User: How can an antibody grip a surface where hydrophobic side chains lie among charged and polar ones? The target is a DUF2267 domain-containing protein from Halobacteria.

Target: MERESILDGIQRRATFDSRWEAERAVLATLRTLGEYVSEKQVDKLATRLPPQFGDALTERSGRSPRSYSVDGFVVRVAQREGHDVSTTEALVHVRATLATLADLDLQVELAEVRKQLPEEFETLFGTQGLRAE

Starting Fv: VH: EVQLVQSGAEVKKPGSSVKVSCKASGYTSRIYVIHWVRQAPGQGLEWIGYIIPYFGFTKYAQKFQGRVTLTSDKSTSTAYMELSSLRSEDTAVYYCARLEHYLDAIAVWGQGTTVTVSS VL: DIQMTQSPSSLSASVGDRVTITCRASEHIYDKLSWYQQKPGKVPKLLIYNADNLYEGVPSRFSGSGSGTDFTLTISSLQPEDVATYYCQHNLVFSHTFGQGTRLEIK

A model of the two together, with the target as the first chain:
Amino acid sequence: MERESILDGIQRRATFDSRWEAERAVLATLRTLGEYVSEKQVDKLATRLPPQFGDALTERSGRSPRSYSVDGFVVRVAQREGHDVSTTEALVHVRATLATLADLDLQVELAEVRKQLPEEFETLFGTQGLRAE
Amino acid sequence: EVQLVQSGAEVKKPGSSVKVSCKASGYTSRIYVIHWVRQAPGQGLEWIGYIIPYFGFTKYAQKFQGRVTLTSDKSTSTAYMELSSLRSEDTAVYYCARLEHYLDAIAVWGQGTTVTVSS
Amino acid sequence: DIQMTQSPSSLSASVGDRVTITCRASEHIYDKLSWYQQKPGKVPKLLIYNADNLYEGVPSRFSGSGSGTDFTLTISSLQPEDVATYYCQHNLVFSHTFGQGTRLEIK
């Protein structure tokens, strides 16, 4: 799949001041996600992504996350985005990224990822309240 | 300048419901969070929950789960809090408040709505 | 839900005193803590966000510190207009509970 299709999809679902902000949101989400998911499933998902995004997903593979809470996940994404991104913005960015990947024919891979996450993480995979453009 | 204007005071019987409105004015930001907070007479602030109106996303404090419903009407920039099965201990001033995402903190408060629950 | 415990519940101090109020979270909340001032009959007012950032228009005698579970609000030199109740609030993504409050009075 194309890098531009992912960035277009996220920009339709969330508000960004620039394409660079959208890219940082995707990279931060994927880097963080790779800490929570098995290396096997990370590798499977990464092969479906553009090289830059696949590399981001695998970068932290095999490491333990700082926190297993869904709050900690979103805080970490905001920290990795940098540029004073708030946790509210990061929550929107995470949900938009996951929804975009699902729409780009990664539903099966994401379902396997969802199974490896604590139940409270389900709130990250819902598409309710995202822009549908 | 953002302002939050709430509906007027209400007197309710135990077992009934109340719905408080909170109209936002002053700008058209896409992402903002409306919190609901109450304060019983002589007591501290108690967080009820929040809604992200643009997305319809809600979260509730555990104490209020099952009794509170937060909604919004984007066309009128109005958020609503409905609290059901009212008891005398629900007598309080109910605030809507806007969390500024760039602060991760509440910066703007509505004027408050007094809800009195009495038999 | 994360519990926020403030200490002390009330305190009296003289004009010019250094005042310290503490807030403890039952779980790690990073730097996601804000402080509010509420005067009688008024709505709360933001003082500090993200543990140590002074909100615009707040006098520089107010400061915040801490991270993780232990946080402090400091008034470097108490003024008469600082008589109020002070609240901490954690601001994690999915819950935002308040401390019970600290009532501050002038001796």

Expert: It has to cover nonpolar atoms while leaving polar groups a partner or access to water. All structures and binding outcomes here are computed, not measured. Numbering is sequential along each chain, binder residues are marked heavy or light, and each round mutates the best design so far, the template.

User: Is the heavy Tyr102Phe variant going to bind the target worse?

Expert: No, about equally, by prediction. The tyrosine has no steady contact and phenylalanine only grazes target Ser86, so the hydroxyl appears dispensable. The template stays.

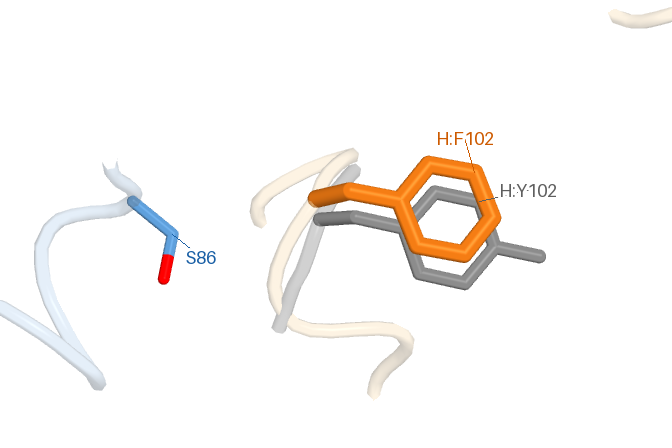
Heavy Tyr102Phe beside target Ser86, with the old side chain gray, the new orange and the target blue. Here and below, any dashes link polar atoms that lie close in one sampled model; the text follows the consensus of the predictions, so the two can differ.

User: Do heavy Tyr54Arg and His101Thr together improve binding?

Expert: Yes, predicted binding goes up, and both enter the template. Heavy 54 trades packing against target Arg131 for a hydrogen bond to target Thr15, while heavy 101 shifts from target Glu89 to Thr88. Arginine's long, hydrogen-donating side chain may suit that polar loop, but neither mutation is tested alone.

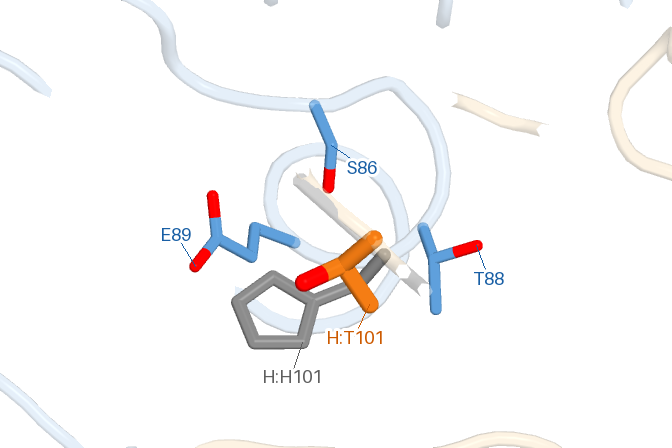
Heavy His101Thr with target Ser86, Thr88 and Glu89.

User: Does heavy Phe55Tyr gain or lose affinity?

Expert: Neither; modelled affinity is conserved. The ring keeps target Val92 and Gly129, loses Leu130 and adds a hydrogen bond to the Thr15 backbone. Gain and loss may cancel. Phenylalanine stays.

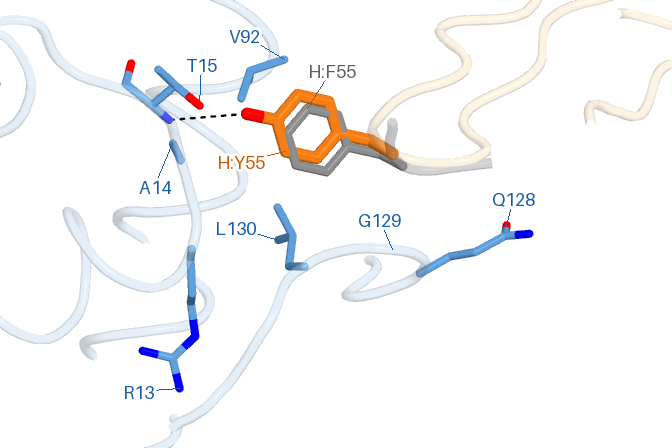
Heavy Phe55Tyr among target Thr15, Val92, Gly129 and Leu130.

User: Do heavy Arg30Lys and Ile31Tyr impair binding?

Expert: No, they improve predicted binding and are carried forward. Heavy 30 gives up salt bridges to target Asp17 and Glu89 and rests against Thr15. Heavy Tyr31 keeps isoleucine's contact with target Val92, adds Glu89 and hydrogen-bonds to the Thr15 backbone. The new contacts seem to outweigh the lost ones, with credit going to the pair.

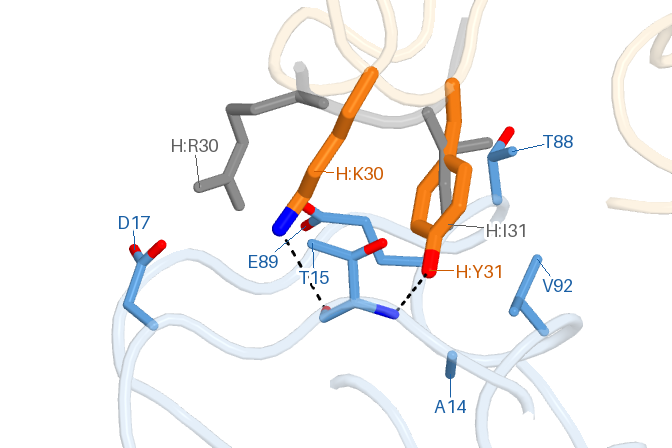
Heavy Arg30Lys and Ile31Tyr with target Thr15, Asp17, Glu89 and Val92.

User: Is heavy Phe55Asn expected to enhance or reduce affinity?

Expert: It is expected to reduce it greatly, so the template stands. Phenylalanine covers target Val92, Gly129 and Leu130, and small, polar asparagine probably cannot. The variant cannot be placed reliably on the target, leaving its contacts unknown.

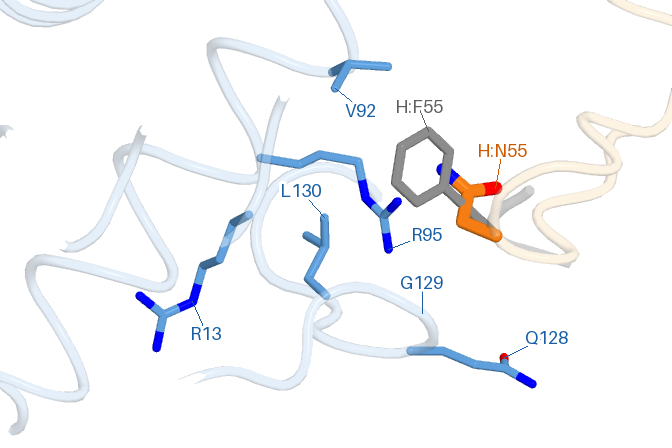
Heavy Phe55Asn laid onto the template's pose, near target Val92, Gly129 and Leu130.

User: Does heavy Phe55Met loosen the hold on the target?

Expert: Yes, the computed hold is reduced, and phenylalanine stays. Methionine reaches the same target residues, but heavy Thr101 and Asp104 lose hydrogen bonds to target Ser86 and Thr87. A flexible chain may brace the interface less well than a ring.

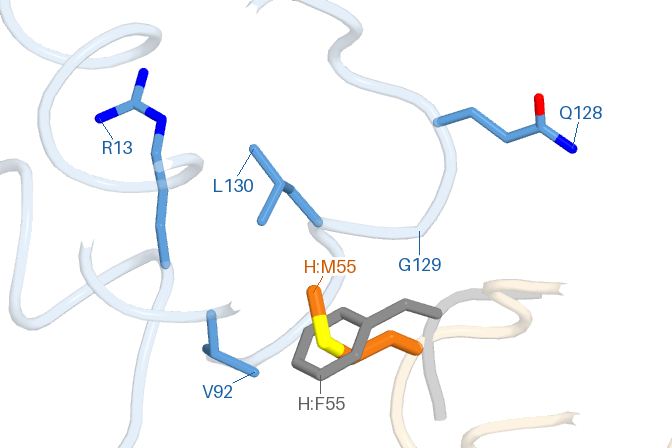
Heavy Phe55Met with target Val92, Gly129 and Leu130.

User: Will heavy Phe57Ile with light Phe94His bind worse?

Expert: Yes, worse in the prediction, so neither is kept. Heavy 57 still meets target Leu91 and Arg95. Light 94 keeps its backbone hydrogen bond to target Asp71, but its packing moves from Val70, Asp71, Val74, Leu91 and Thr123 to Glu120. Elsewhere, heavy Asp104 gains bonds to target Thr88, while heavy Tyr31 loses its bond to Thr15. Lost hydrophobic cover is a plausible cause, though either mutation could be responsible.

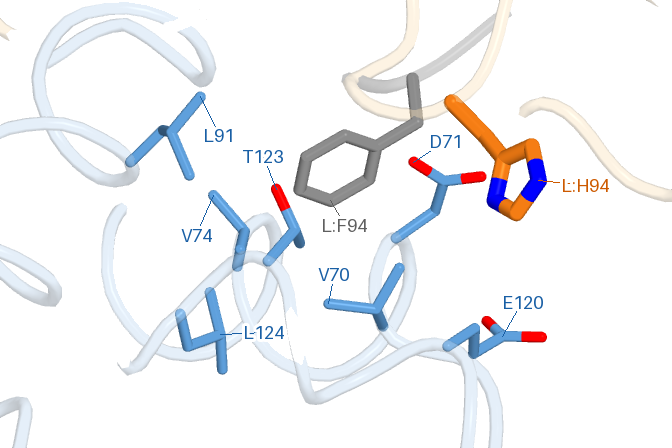
Light Phe94His with target Val70, Asp71, Val74, Leu91 and Glu120.

User: Do heavy Lys30Val and light Asn91Glu make binding better?

Expert: No, predicted binding is far worse, and both are dropped. Heavy 30 nearly loses target Thr15, light 91 loses its faint touch on target Thr87, and light Val93 and Phe94 shed some packing. Valine's short reach or the more negative charge facing an acidic target could contribute.

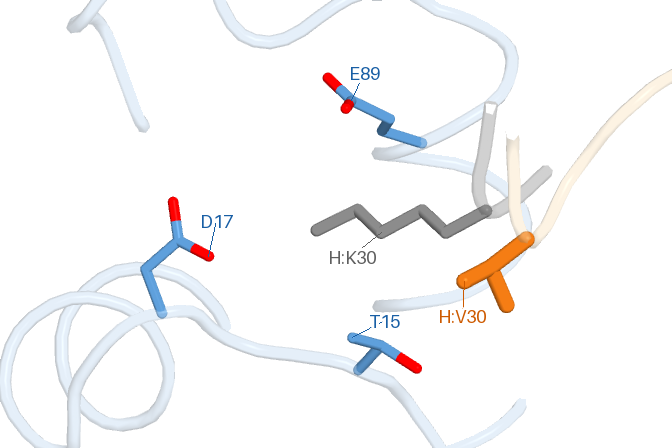
Heavy Lys30Val with target Thr15, Asp17 and Glu89.

User: Explain whether heavy Tyr31Asn with light Tyr30Met gains or loses affinity.

Expert: It loses a great deal of modelled affinity, so both tyrosines remain. Heavy Asn31 abandons target Thr15 and Val92 and merely brushes Glu89. Light Met30 keeps target Val75 but loses Gly72. Heavy Thr101 also lets go of target Ser86 and Thr88, suggesting that removing both rings unsettles the wider interface.

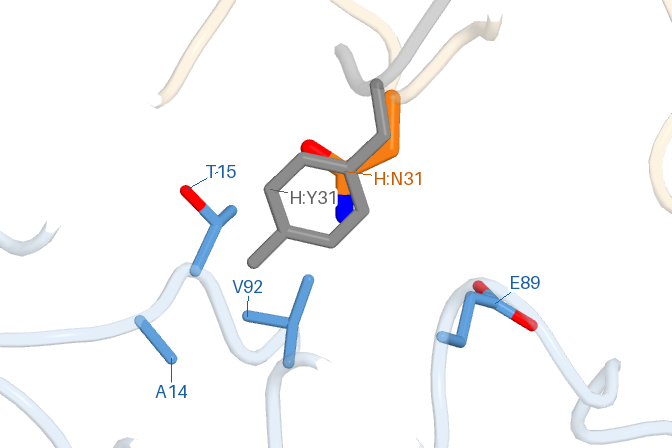
Heavy Tyr31Asn with target Thr15, Glu89 and Val92.

User: Does light Phe94Leu impair binding?

Expert: No, it improves computed binding and joins the template. Leucine keeps the backbone bond to target Asp71 and packing against Val70, exchanging the ring's other contacts for Glu120. Heavy Lys59 gains a hydrogen bond to target Thr123. Perhaps the smaller, still hydrophobic side chain makes room for that bond.

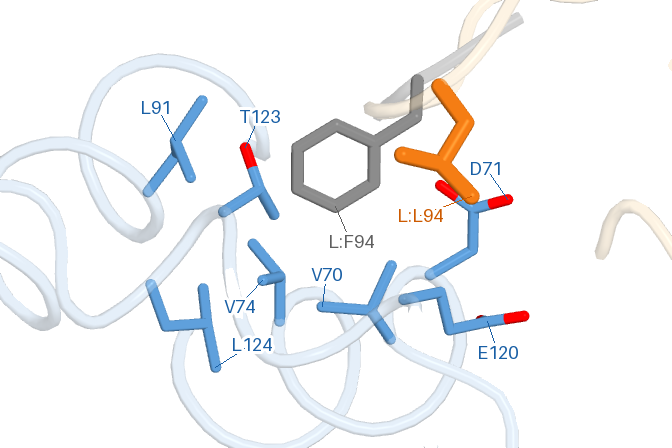
Light Phe94Leu with target Val70, Asp71, Glu120 and Thr123.

User: Should heavy Phe55Gln with Phe57Tyr enhance or reduce affinity?

Expert: The pair is expected to do neither, so the template stays. Heavy Gln55 keeps target Val92 and Leu130, loses Gly129, and hydrogen-bonds to Arg95 and the Val92 backbone. Heavy Tyr57 retains its packing and bonds to target Thr123. Heavy Arg54 and Lys59 lose their hydrogen bonds, however, which may offset the gains.

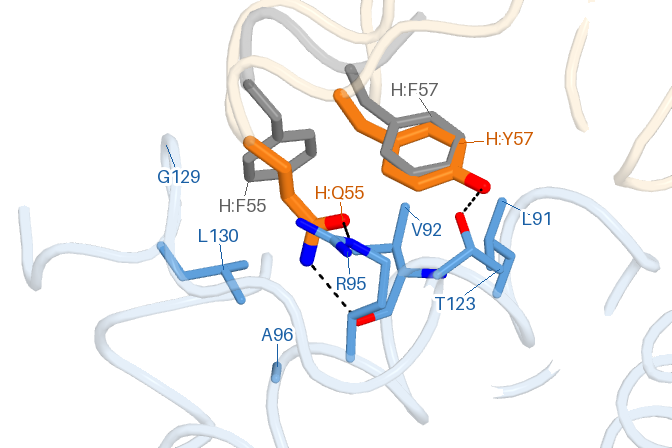
Heavy Phe55Gln and Phe57Tyr with target Leu91, Val92, Arg95 and Thr123.

User: Do heavy Arg54Lys and Tyr102Gly weaken the hold?

Expert: No, the predicted hold is about the same, and neither is adopted. Heavy Lys54 lacks arginine's bond to target Thr15, and heavy Gly102 skims target Ser86 where tyrosine had no stable contact. Heavy Lys30 loses a salt bridge to target Asp17, and heavy Tyr31 its bond to Thr15. The contacts do not explain why these losses are tolerated.

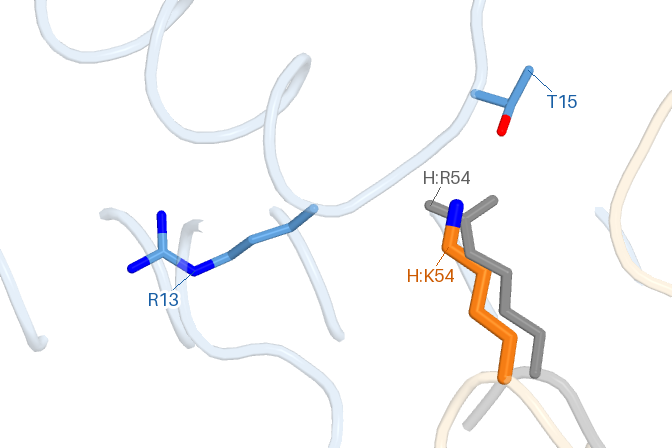
Heavy Arg54Lys with target Arg13 and Thr15.

User: Is light Lys32Ala going to bind worse?

Expert: Yes, it is predicted to, so lysine stays. A marginal contact with target Thr87 disappears, as does the bond from heavy Tyr31 to target Thr15. So little direct contact hardly explains the result; lysine may help through charge or loop support.

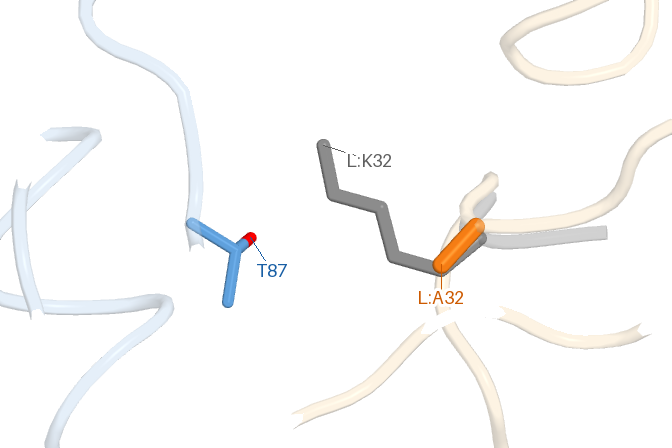
Light Lys32Ala beside target Thr87.

User: Does heavy Tyr31Leu make binding better?

Expert: No, modelled binding stays about the same, and tyrosine remains. Leucine lies against target Glu89 and Val92 without bonding to the Thr15 backbone, suggesting that hydrophobic packing can suffice here.

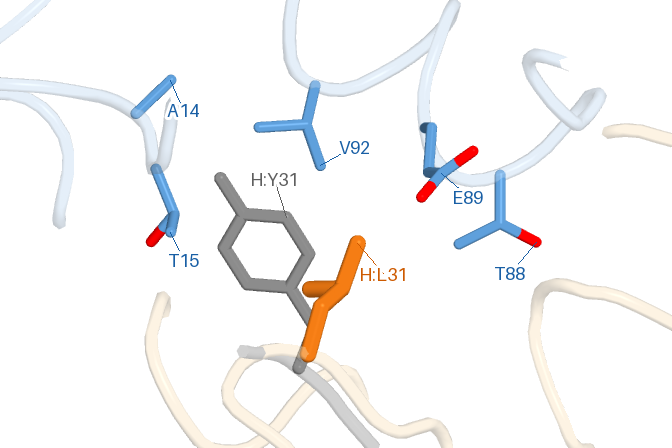
Heavy Tyr31Leu with target Thr15, Glu89 and Val92.

User: Does heavy Thr101Phe with light Leu92Ile gain or lose affinity?

Expert: It loses predicted affinity and is set aside. Both positions keep their contacts, with heavy Phe101 adding target Glu89 and light Ile92 adding target Val75. Yet heavy Lys30 switches from target Asp17 to Glu89, heavy Lys59 loses target Thr123, and light Leu94 loses target Glu120. Extra local packing may disturb the fit elsewhere.

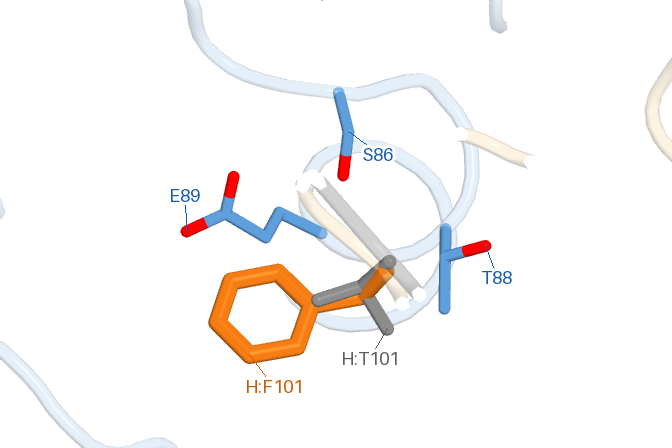
Heavy Thr101Phe with target Ser86, Thr88 and Glu89.

User: Do light Tyr30Lys and Leu94Val impair binding?

Expert: Yes, computed binding is severely impaired, and the template stands. Light Lys30 leaves target Gly72 and Val75, scarcely reaching Gln79. Light Val94 contacts target Val70 and Asp71 but misses Glu120, and heavy Lys59 loses its bond to target Thr123. Losing the flat ring against the helix may matter, as may shortening leucine.

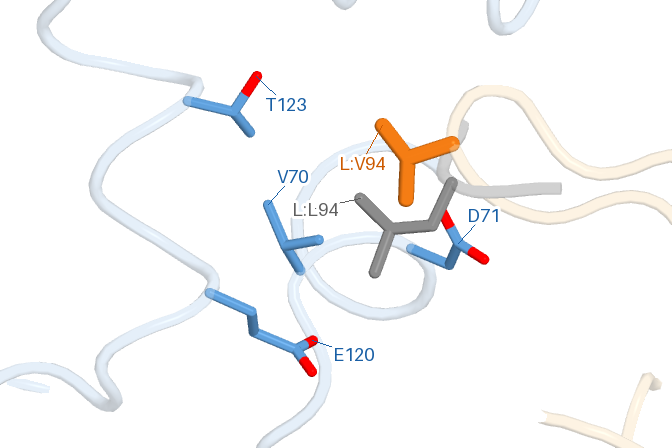
Light Leu94Val with target Val70, Asp71, Glu120 and Thr123.

User: Which design comes out best?

Expert: The one carrying heavy Arg30Lys, Ile31Tyr, Tyr54Arg and His101Thr with light Phe94Leu. It is predicted to bind far better than the start, with a confidently modelled interface.

Final Fv: VH: EVQLVQSGAEVKKPGSSVKVSCKASGYTSKYYVIHWVRQAPGQGLEWIGYIIPRFGFTKYAQKFQGRVTLTSDKSTSTAYMELSSLRSEDTAVYYCARLETYLDAIAVWGQGTTVTVSS VL: DIQMTQSPSSLSASVGDRVTITCRASEHIYDKLSWYQQKPGKVPKLLIYNADNLYEGVPSRFSGSGSGTDFTLTISSLQPEDVATYYCQHNLVLSHTFGQGTRLEIK

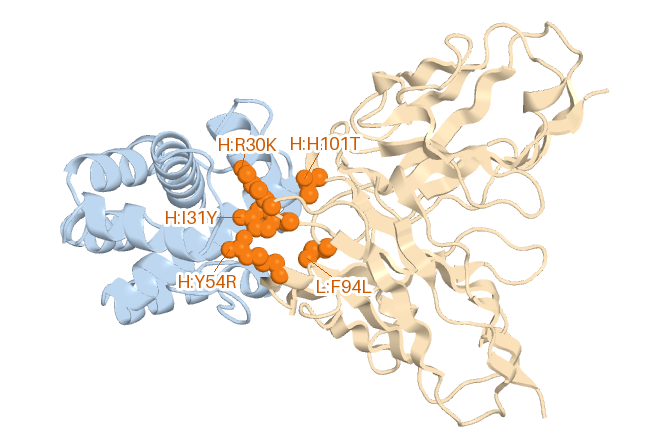
The final complex, with the target pale blue, the binder pale orange and the mutated side chains as orange spheres.

User: What does this target want from a binder?

Expert: The predictions favor hydrophobic cover edged with hydrogen bonds. Around target Val92, they favor tyrosine or leucine at heavy 31 and an aromatic ring at heavy 55, though glutamine serves there alongside heavy Tyr57. A ring at heavy 57 covers target Leu91 and Arg95, light Tyr30 covers target Gly72 and Val75, and leucine at light 94 suits target Val70.

The favored polar contacts join the light 93 and 94 backbones to target Asp71, heavy Thr101 and Asp104 to target Ser86 and Thr87, and basic heavy 30, 54 and 59 to target Asp17, Thr15 and Thr123. Heavy 102 appears permissive.

The predictions disfavor asparagine or methionine at heavy 55 and alanine at light 32. Paired mutations warn, less conclusively, against removing the light Tyr30 ring, putting asparagine at heavy 31, enlarging heavy 101 or adding negative charge at light 91.